Interviewer: The target is [ribosomal protein bS18]-alanine N-acetyltransferase from Hyphomicrobiales.

Target sequence: MPLGLDDLDEAAEIHSEAFTQAWSGDEFASLLGQGGTFGFIVRAESGHKAVGVVLARLTVDEAEILTIAVDKSVRGKGIGRLLMDNVLQYLHAERAASLFLEVEETNAPALALYRKLRFEEVGRRPAYYAGADGTRKSALILKRNLRD

Starting minibinder: GEMKIEYEIRRENGSELYIKIRFKDGVMNVKVTIKKDGEEEESEVEIDLSGVKEIPPAKRFLLRRATIRFALDPDLTPREIVEGVEETVRREIQ

Predicted complex (target, then binder):
């Protein structure tokens, strides 16, 4: 389902459970209000609970995943693939040229998914020292060509 | 608070690109180096953000994404990438 303004508190909740430096509902709203930004939300079959969210942005013909998060209770059930398939379908309809994302190198499930979706490594962010919180994470930059 | 962004990109034209962005005490430094065929080109700028105590997480994320988008364009020089990053900083962070 397309991500709308009424979904943003739930999107922020899922994001906060997945990321240490989580975004607020207001931050989601700010991003979604920018031109070219779009998203999708997935809800549990039996209820109204949101279980997955993706936010992406298309600028001219280059697209990027801004965030993707899946509730811990439903991981391993294809929700991440479903979210990415929706993004890719949208970008195909928009005739986007490419999609890139950043993923931590230790996130084996995400890496496996992105390889199946034909993403390739084009760079990396080496580990860095992040101030007082002490967080240090290396990441890969992955890109998929969406034309020809 | 301080922030540091570093990327290493292998561009489609075979060049290697290195970006270092650092923010501390109201000053942001952006340095871009491209190496190709044994030659190196580099550009650097300092941006005065003296009204900013820290950069919010979503703004850090937007800056990282814009930086990658510029870096992946094989037609951009270090100067053009630095200028694009600086414009992004002034629009999104100031």
């Amino acid at each position: 389902m397309p991500l709308g303004l009424d979904d943003l508190d739930e999107a922020a909740e899922i994001h906060s459970e997945a990321f240490t430096q989580a975004w607020s509902g207001d931050e989601f709203a700010s991003l979604l209000g920018q031109g070219g930004t779009f998203g999708f939300i997935v809800r549990a079959e039996s209820g109204h609970k949101a279980v997955g969210v993706v936010l992406a942005r298309l600028t001219v013909d280059e697209a990027e995943i801004l965030t993707i998060a899946v509730d811990k209770s439903v991981r391993g059930k294809g929700i991440g693939r479903l979210l990415m398939d929706n993004v890719l379908q949208y970008l195909h309809a928009e005739r986007a040229a490419s999609l890139f994302l950043e993923v931590e190198e230790t996130n084996a499930p995400a890496l496996a998914l992105y390889r199946k979706l034909r993403f390739e490594e084009v760079g990396r962010r080496p580990a860095y020292y992040a101030g007082a919180d002490g967080t240090r994470k290396s990441a890969l930059i992955l890109k998929r060509n969406l034309r020809d | 608070g301080e922030m540091k962004i570093e990327y290493e990109i292998r561009r489609e034209n075979g060049s290697e690109l290195y970006i270092k962005i650092r923010f501390k005490d109201g000053v942001m430094n952006v340095k871009v180096t491209i190496k190709k065929d044994g030659e190196e080109e580099e550009s650097e700028v300092e941006i005065d953000l003296s009204g900013v105590k820290e950069i919010p997480p979503a703004k850090r994320f937007l800056l990282r994404r814009a930086t990658i988008r510029f870096a992946l364009d094989p037609d951009l020089t270090p100067r053009e990438i630095v200028e694009g990053v600086e414009e992004t900083v002034r629009r999104e962070i100031q």

All structures and binding outcomes here are computed, with none measured experimentally.

Estimate whether the binder mutation I68M improves, impairs or maintains binding.

Designer: It likely maintains predicted binding. Ile68, in the binder's first helix, rests against the target's Phe100 and Ile141. Methionine keeps both hydrophobic contacts and also reaches target Glu102, without evident benefit. The parent sequence keeps isoleucine.

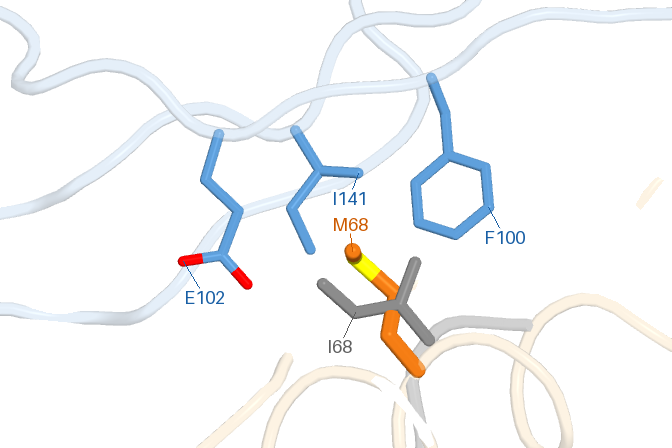
I68M with target Phe100, Glu102 and Ile141, showing the old side chain in gray, the new in orange and target residues in blue. Here and below, any dashes link polar atoms that lie close in one sampled model; some don't hold up in repeat predictions, and the text doesn't count them.

Interviewer: Rate E8Y as a modification.

Designer: Neutral, the prediction suggests. Glu8, in the binder's first strand, forms a backbone hydrogen bond with target Arg124 and lies against target Pro126. Tyrosine loses the proline contact but keeps the bond, which needs no particular side chain. Glu8 stays.

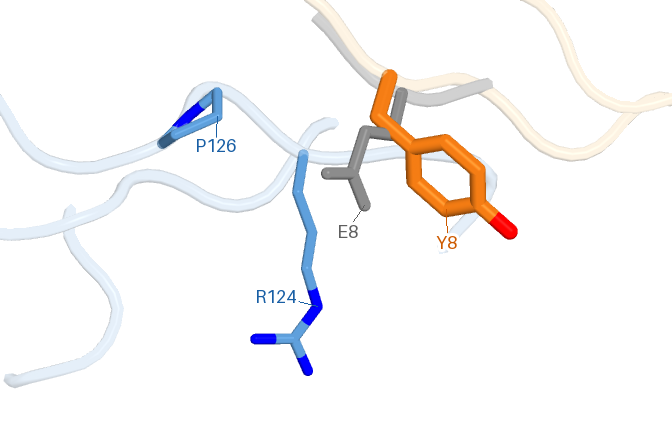
E8Y with target Arg124 and Pro126.

Interviewer: Does E12F reduce affinity?

Designer: Yes, predicted affinity decreases. Glu12, in a binder loop, forms a salt bridge with target Lys143. Phenylalanine has no charge to offer, which may explain the decline, although this variant cannot be placed reliably on the target.

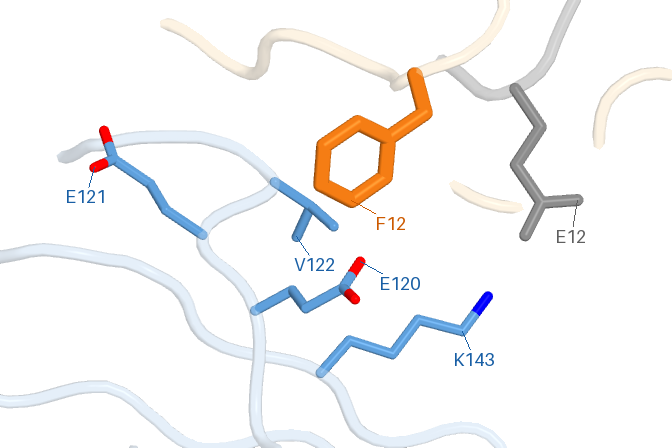
E12F laid onto the parent sequence's pose, with target Glu120, Glu121, Val122 and Lys143.

Interviewer: Is the R65A variant predicted to bind more strongly?

Designer: Yes, it is, and it becomes the parent sequence. Arg65, in the binder's first helix, contacts target Glu64 and forms a salt bridge with target Glu102. Alanine keeps only the Glu64 contact.

Meanwhile, binder Ala58 gains a backbone hydrogen bond to target Glu27, and binder Glu6 settles against target Tyr128. Binder Arg69 meets the target's Thr59, giving up both a salt bridge to its Glu64 and a repulsive approach to its Arg57. Perhaps the smaller side chain lets the helix seat better, outweighing the lost charge pairs.

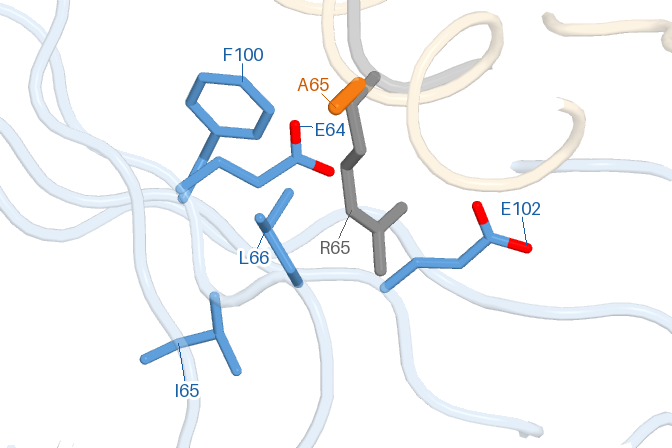
R65A with target Glu64, Leu66, Phe100 and Glu102.

Interviewer: Would E6H with L72K improve, impair or maintain binding?

Designer: The pair is expected to impair it. The binder's Glu6 hydrogen-bonds from the first strand to target Tyr128, while its helical Leu72 covers target Phe100 and Val122. The variant's placement is uncertain. Lysine's charge plausibly suits that hydrophobic patch poorly, but either mutation could be responsible.

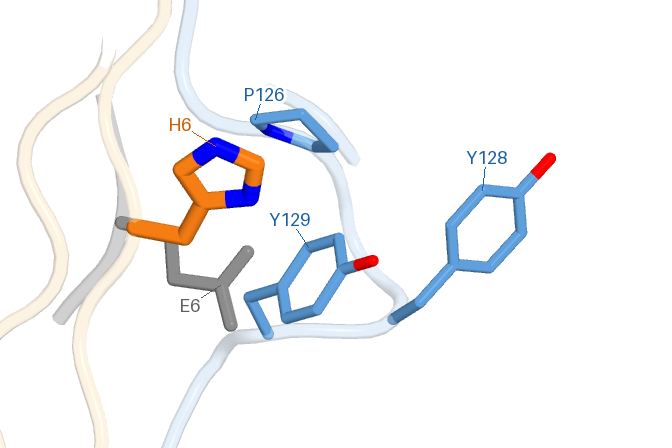
E6H with target Pro126, Tyr128 and Tyr129.

Interviewer: How do you rate E8Y with A66N?

Designer: Most likely neutral for predicted binding, so neither is kept. Binder Tyr8 again holds the backbone bond to target Arg124 and loses target Pro126. In the binder's helix, Ala66 only grazes target Glu64, and asparagine adds just a glancing contact with target Arg57.

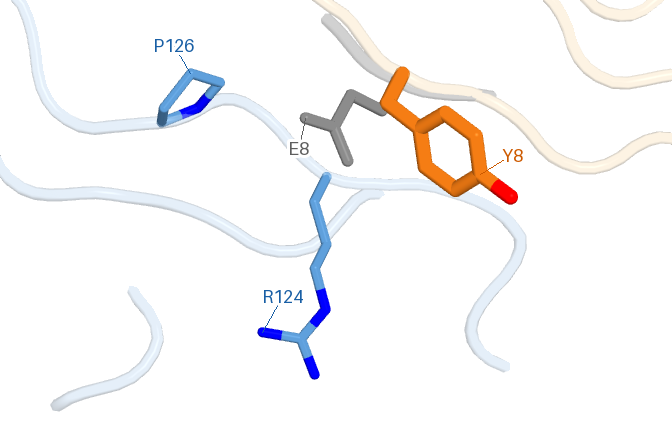
E8Y with target Arg124 and Pro126.

Interviewer: Does E8R with R69T reduce affinity?

Designer: Yes, computed affinity falls. Binder Arg8 keeps the backbone bond but brings a positive charge beside target Arg124. In the helix, shortening binder Arg69 to threonine preserves contact with target Phe100 but loses target Thr59. Repulsion and shorter reach could both contribute.

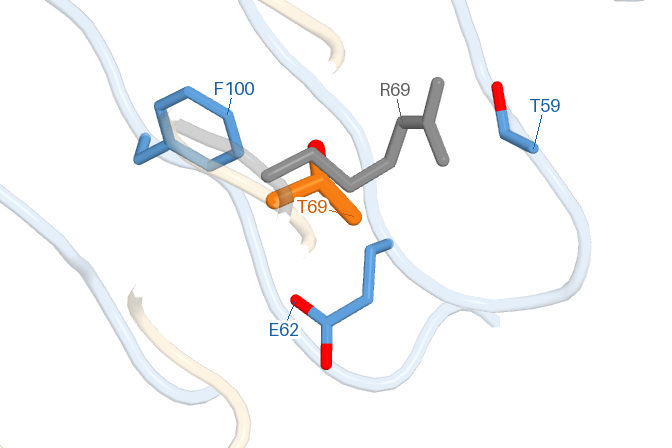
R69T with target Thr59, Glu62 and Phe100.

Interviewer: Is the E2F variant predicted to bind more strongly?

Designer: No, it appears comparable and is set aside. Glu2, in a binder loop, merely brushes target Gly131, and phenylalanine finds no lasting partner. This position seems peripheral.

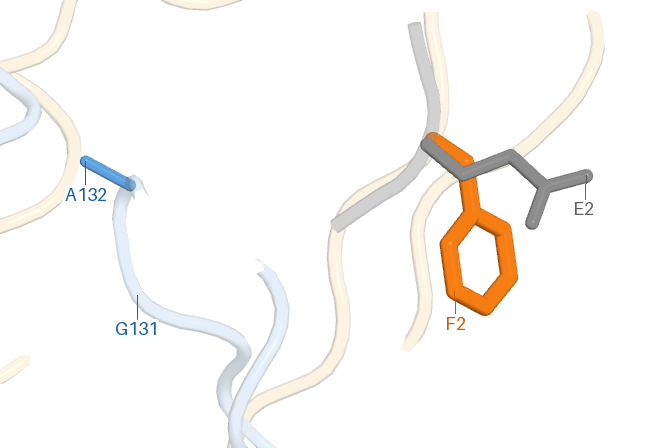
E2F with target Gly131 and Ala132.

Interviewer: Estimate the effect of L62Y.

Designer: It likely maintains modelled binding. Leu62, in the binder's first helix, sits against target Leu31. Tyrosine retains that contact, reaches target Leu66 and hydrogen-bonds to target Arg57. The added contacts bring no clear advantage, so leucine stays.

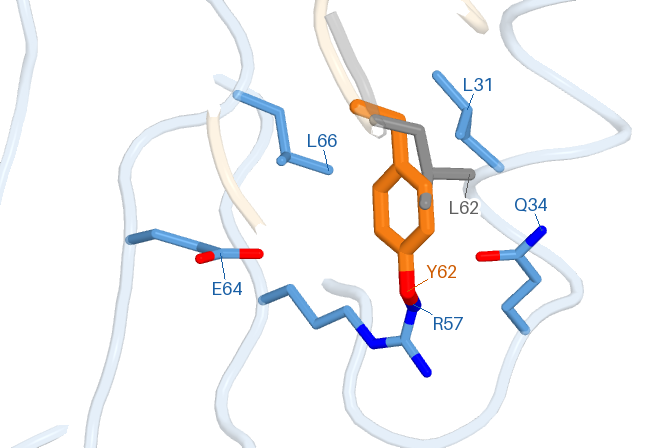
L62Y with target Leu31, Arg57 and Leu66.

Interviewer: Rate E8N together with R69K.

Designer: Harmful, according to the prediction. In the parent sequence, binder Glu8 meets target Arg124 and Pro126, and binder Arg69 lies along target Thr59 and Phe100. Asparagine removes a charge, while lysine keeps one but lacks arginine's broad, flat tip. With no dependable model of the complex, the cause remains open.

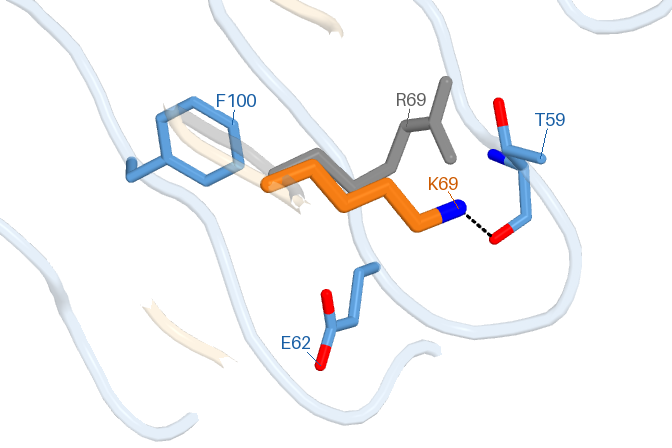
R69K with target Thr59, Glu62 and Phe100.

Interviewer: Does E6D reduce affinity?

Designer: No, predicted affinity increases, and E6D joins R65A in the parent sequence. Binder Glu6 leans on target Tyr128 and hydrogen-bonds to it. The shorter aspartate only skims the target's Arg124, Arg125, Pro126 and Tyr128, while binder Glu8 gains packing against that Arg124. An acid near two arginines is chemically reasonable, but these contacts do not clearly explain the gain.

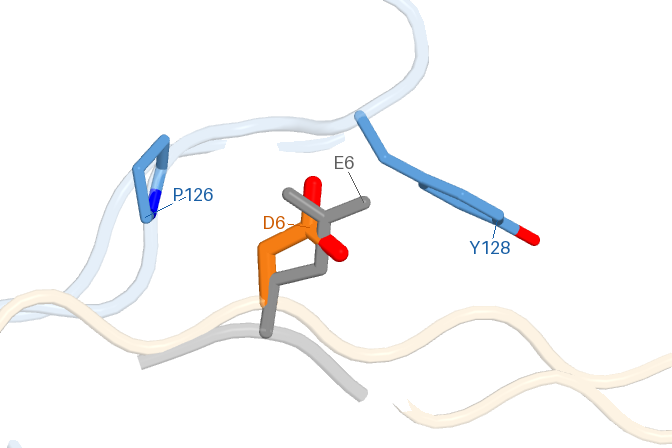
E6D with target Pro126 and Tyr128.

Interviewer: Is the variant with E8L and L62R predicted to bind more strongly?

Designer: No, it is predicted to bind more weakly. Binder Leu8 keeps the backbone bond but loses packing against target Arg124 and Pro126. Binder Arg62 still meets target Leu31, yet binder Ala58 loses its contact there and its hydrogen bond to target Glu27. A charge beside that leucine may unsettle the helix, though the two mutations' effects cannot be separated.

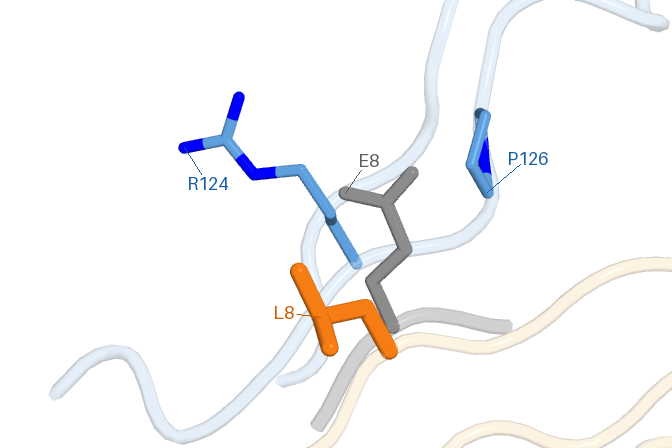
E8L with target Arg124 and Pro126.

Interviewer: Estimate whether E8K with E12R improves, impairs or maintains binding.

Designer: It likely impairs computed binding. Binder Lys8 retains only the backbone bond to target Arg124, and binder Arg12 loses the salt bridge to target Lys143 without finding a stable replacement. Both put positive charges where acids faced basic target residues, a probable mismatch.

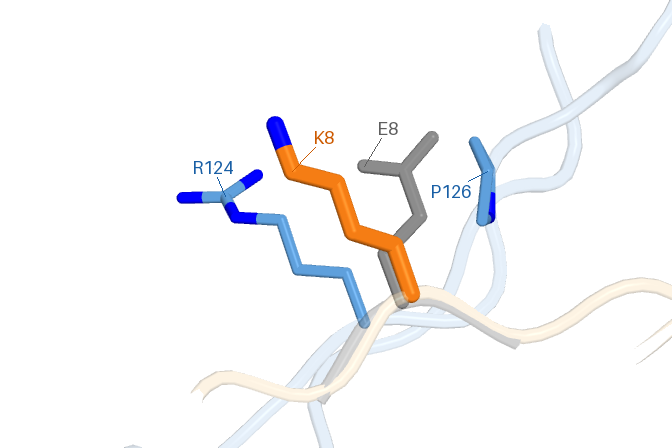
E8K with target Arg124 and Pro126.

Interviewer: How does I5L rate?

Designer: Neutral, as modelled, so the parent sequence stands. Ile5, in the binder's first strand, has no consistent target contact, and leucine only just reaches target Arg125. Binder Tyr7 loses its hydrogen bond to target Glu102 at no apparent net cost.

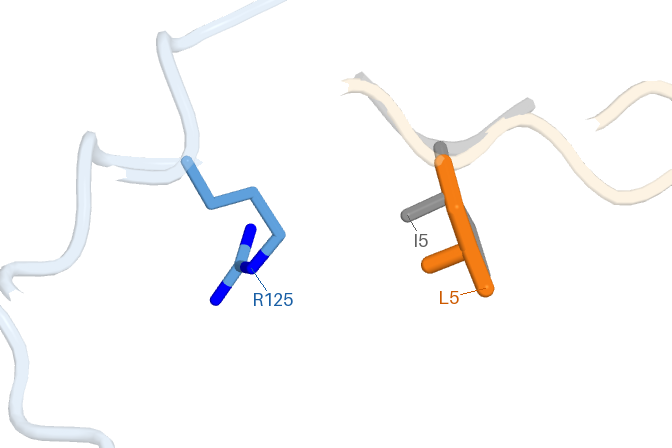
I5L with target Arg125.

Interviewer: Does E8D with E12L reduce affinity?

Designer: Yes, predicted affinity drops sharply. Leucine cannot replace binder Glu12 in the salt bridge with target Lys143, and aspartate shortens the side chain that lay against target Arg124 and Pro126. Losing the bridge fits the other Glu12 variants, but the binding geometry here is unresolved, and the size of the drop is unexplained.

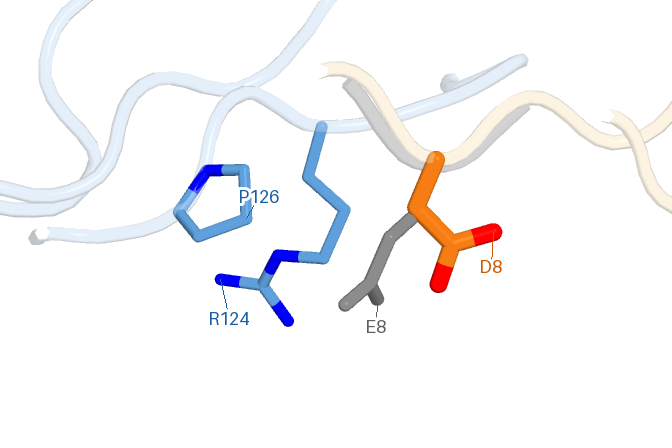
E8D with target Arg124 and Pro126.

Interviewer: Is the variant with R60Q and F61A predicted to bind more strongly?

Designer: Yes, far more strongly in the prediction, and both mutations enter the parent sequence. In the binder's first helix, Gln60 lightly touches target Gln21, as arginine did. Binder Ala61 keeps phenylalanine's contact with target Trp23, and binder Arg64 gains packing against target Arg125. Less bulk or less positive charge may help the helix fit, but neither mutation can be credited alone.

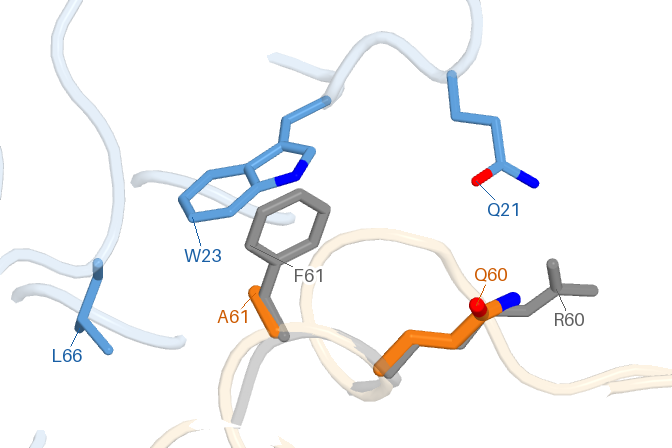
R60Q and F61A with target Gln21, Trp23 and Leu66.

Interviewer: Which design comes out best overall?

Designer: The one carrying E6D, R60Q, F61A and R65A. It is predicted to bind far better than the start, with a confidently modelled interface.

Final sequence: GEMKIDYEIRRENGSELYIKIRFKDGVMNVKVTIKKDGEEEESEVEIDLSGVKEIPPAKQALLRAATIRFALDPDLTPREIVEGVEETVRREIQ

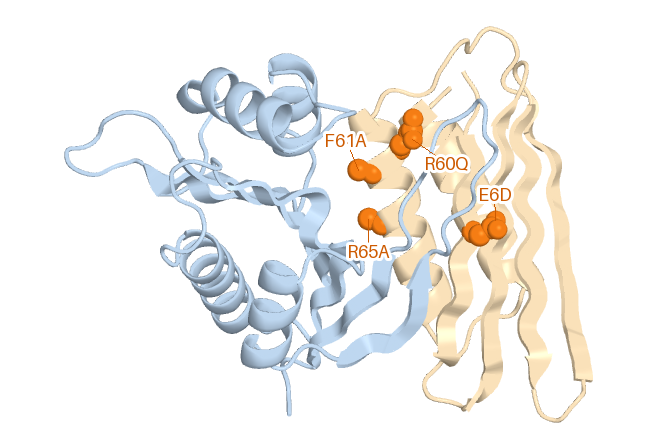
The whole final complex, with the target pale blue, the binder pale orange and the E6D, R60Q, F61A and R65A side chains as orange spheres.

Interviewer: What does this target want from a binder?

Designer: The predictions favor a strand and a helix working together. The binder's Glu8 and Arg10 pair through their backbones with the target's Arg124 and Val122, while binder Tyr7 engages target Glu102, Arg125 and Ile141. Acids suit both ends of this stretch: binder Asp6 near target Pro126 and Tyr128, and binder Glu12 opposite target Lys143.

Along the binder's helix, they favor alanine at 65, and alanine at 61 together with glutamine at 60. Hydrophobic side chains suit binder position 62 against target Leu31, and positions 68 and 72 over the target's Phe100, Val122 and Ile141. Binder Arg69 spans target Thr59 and Phe100 and, in the final model, forms a salt bridge with target Glu64.

They disfavor replacing binder Glu12. They also caution against replacing Arg69 or adding positive charge at binder positions 8, 62 and 72, though that evidence comes only from paired mutations.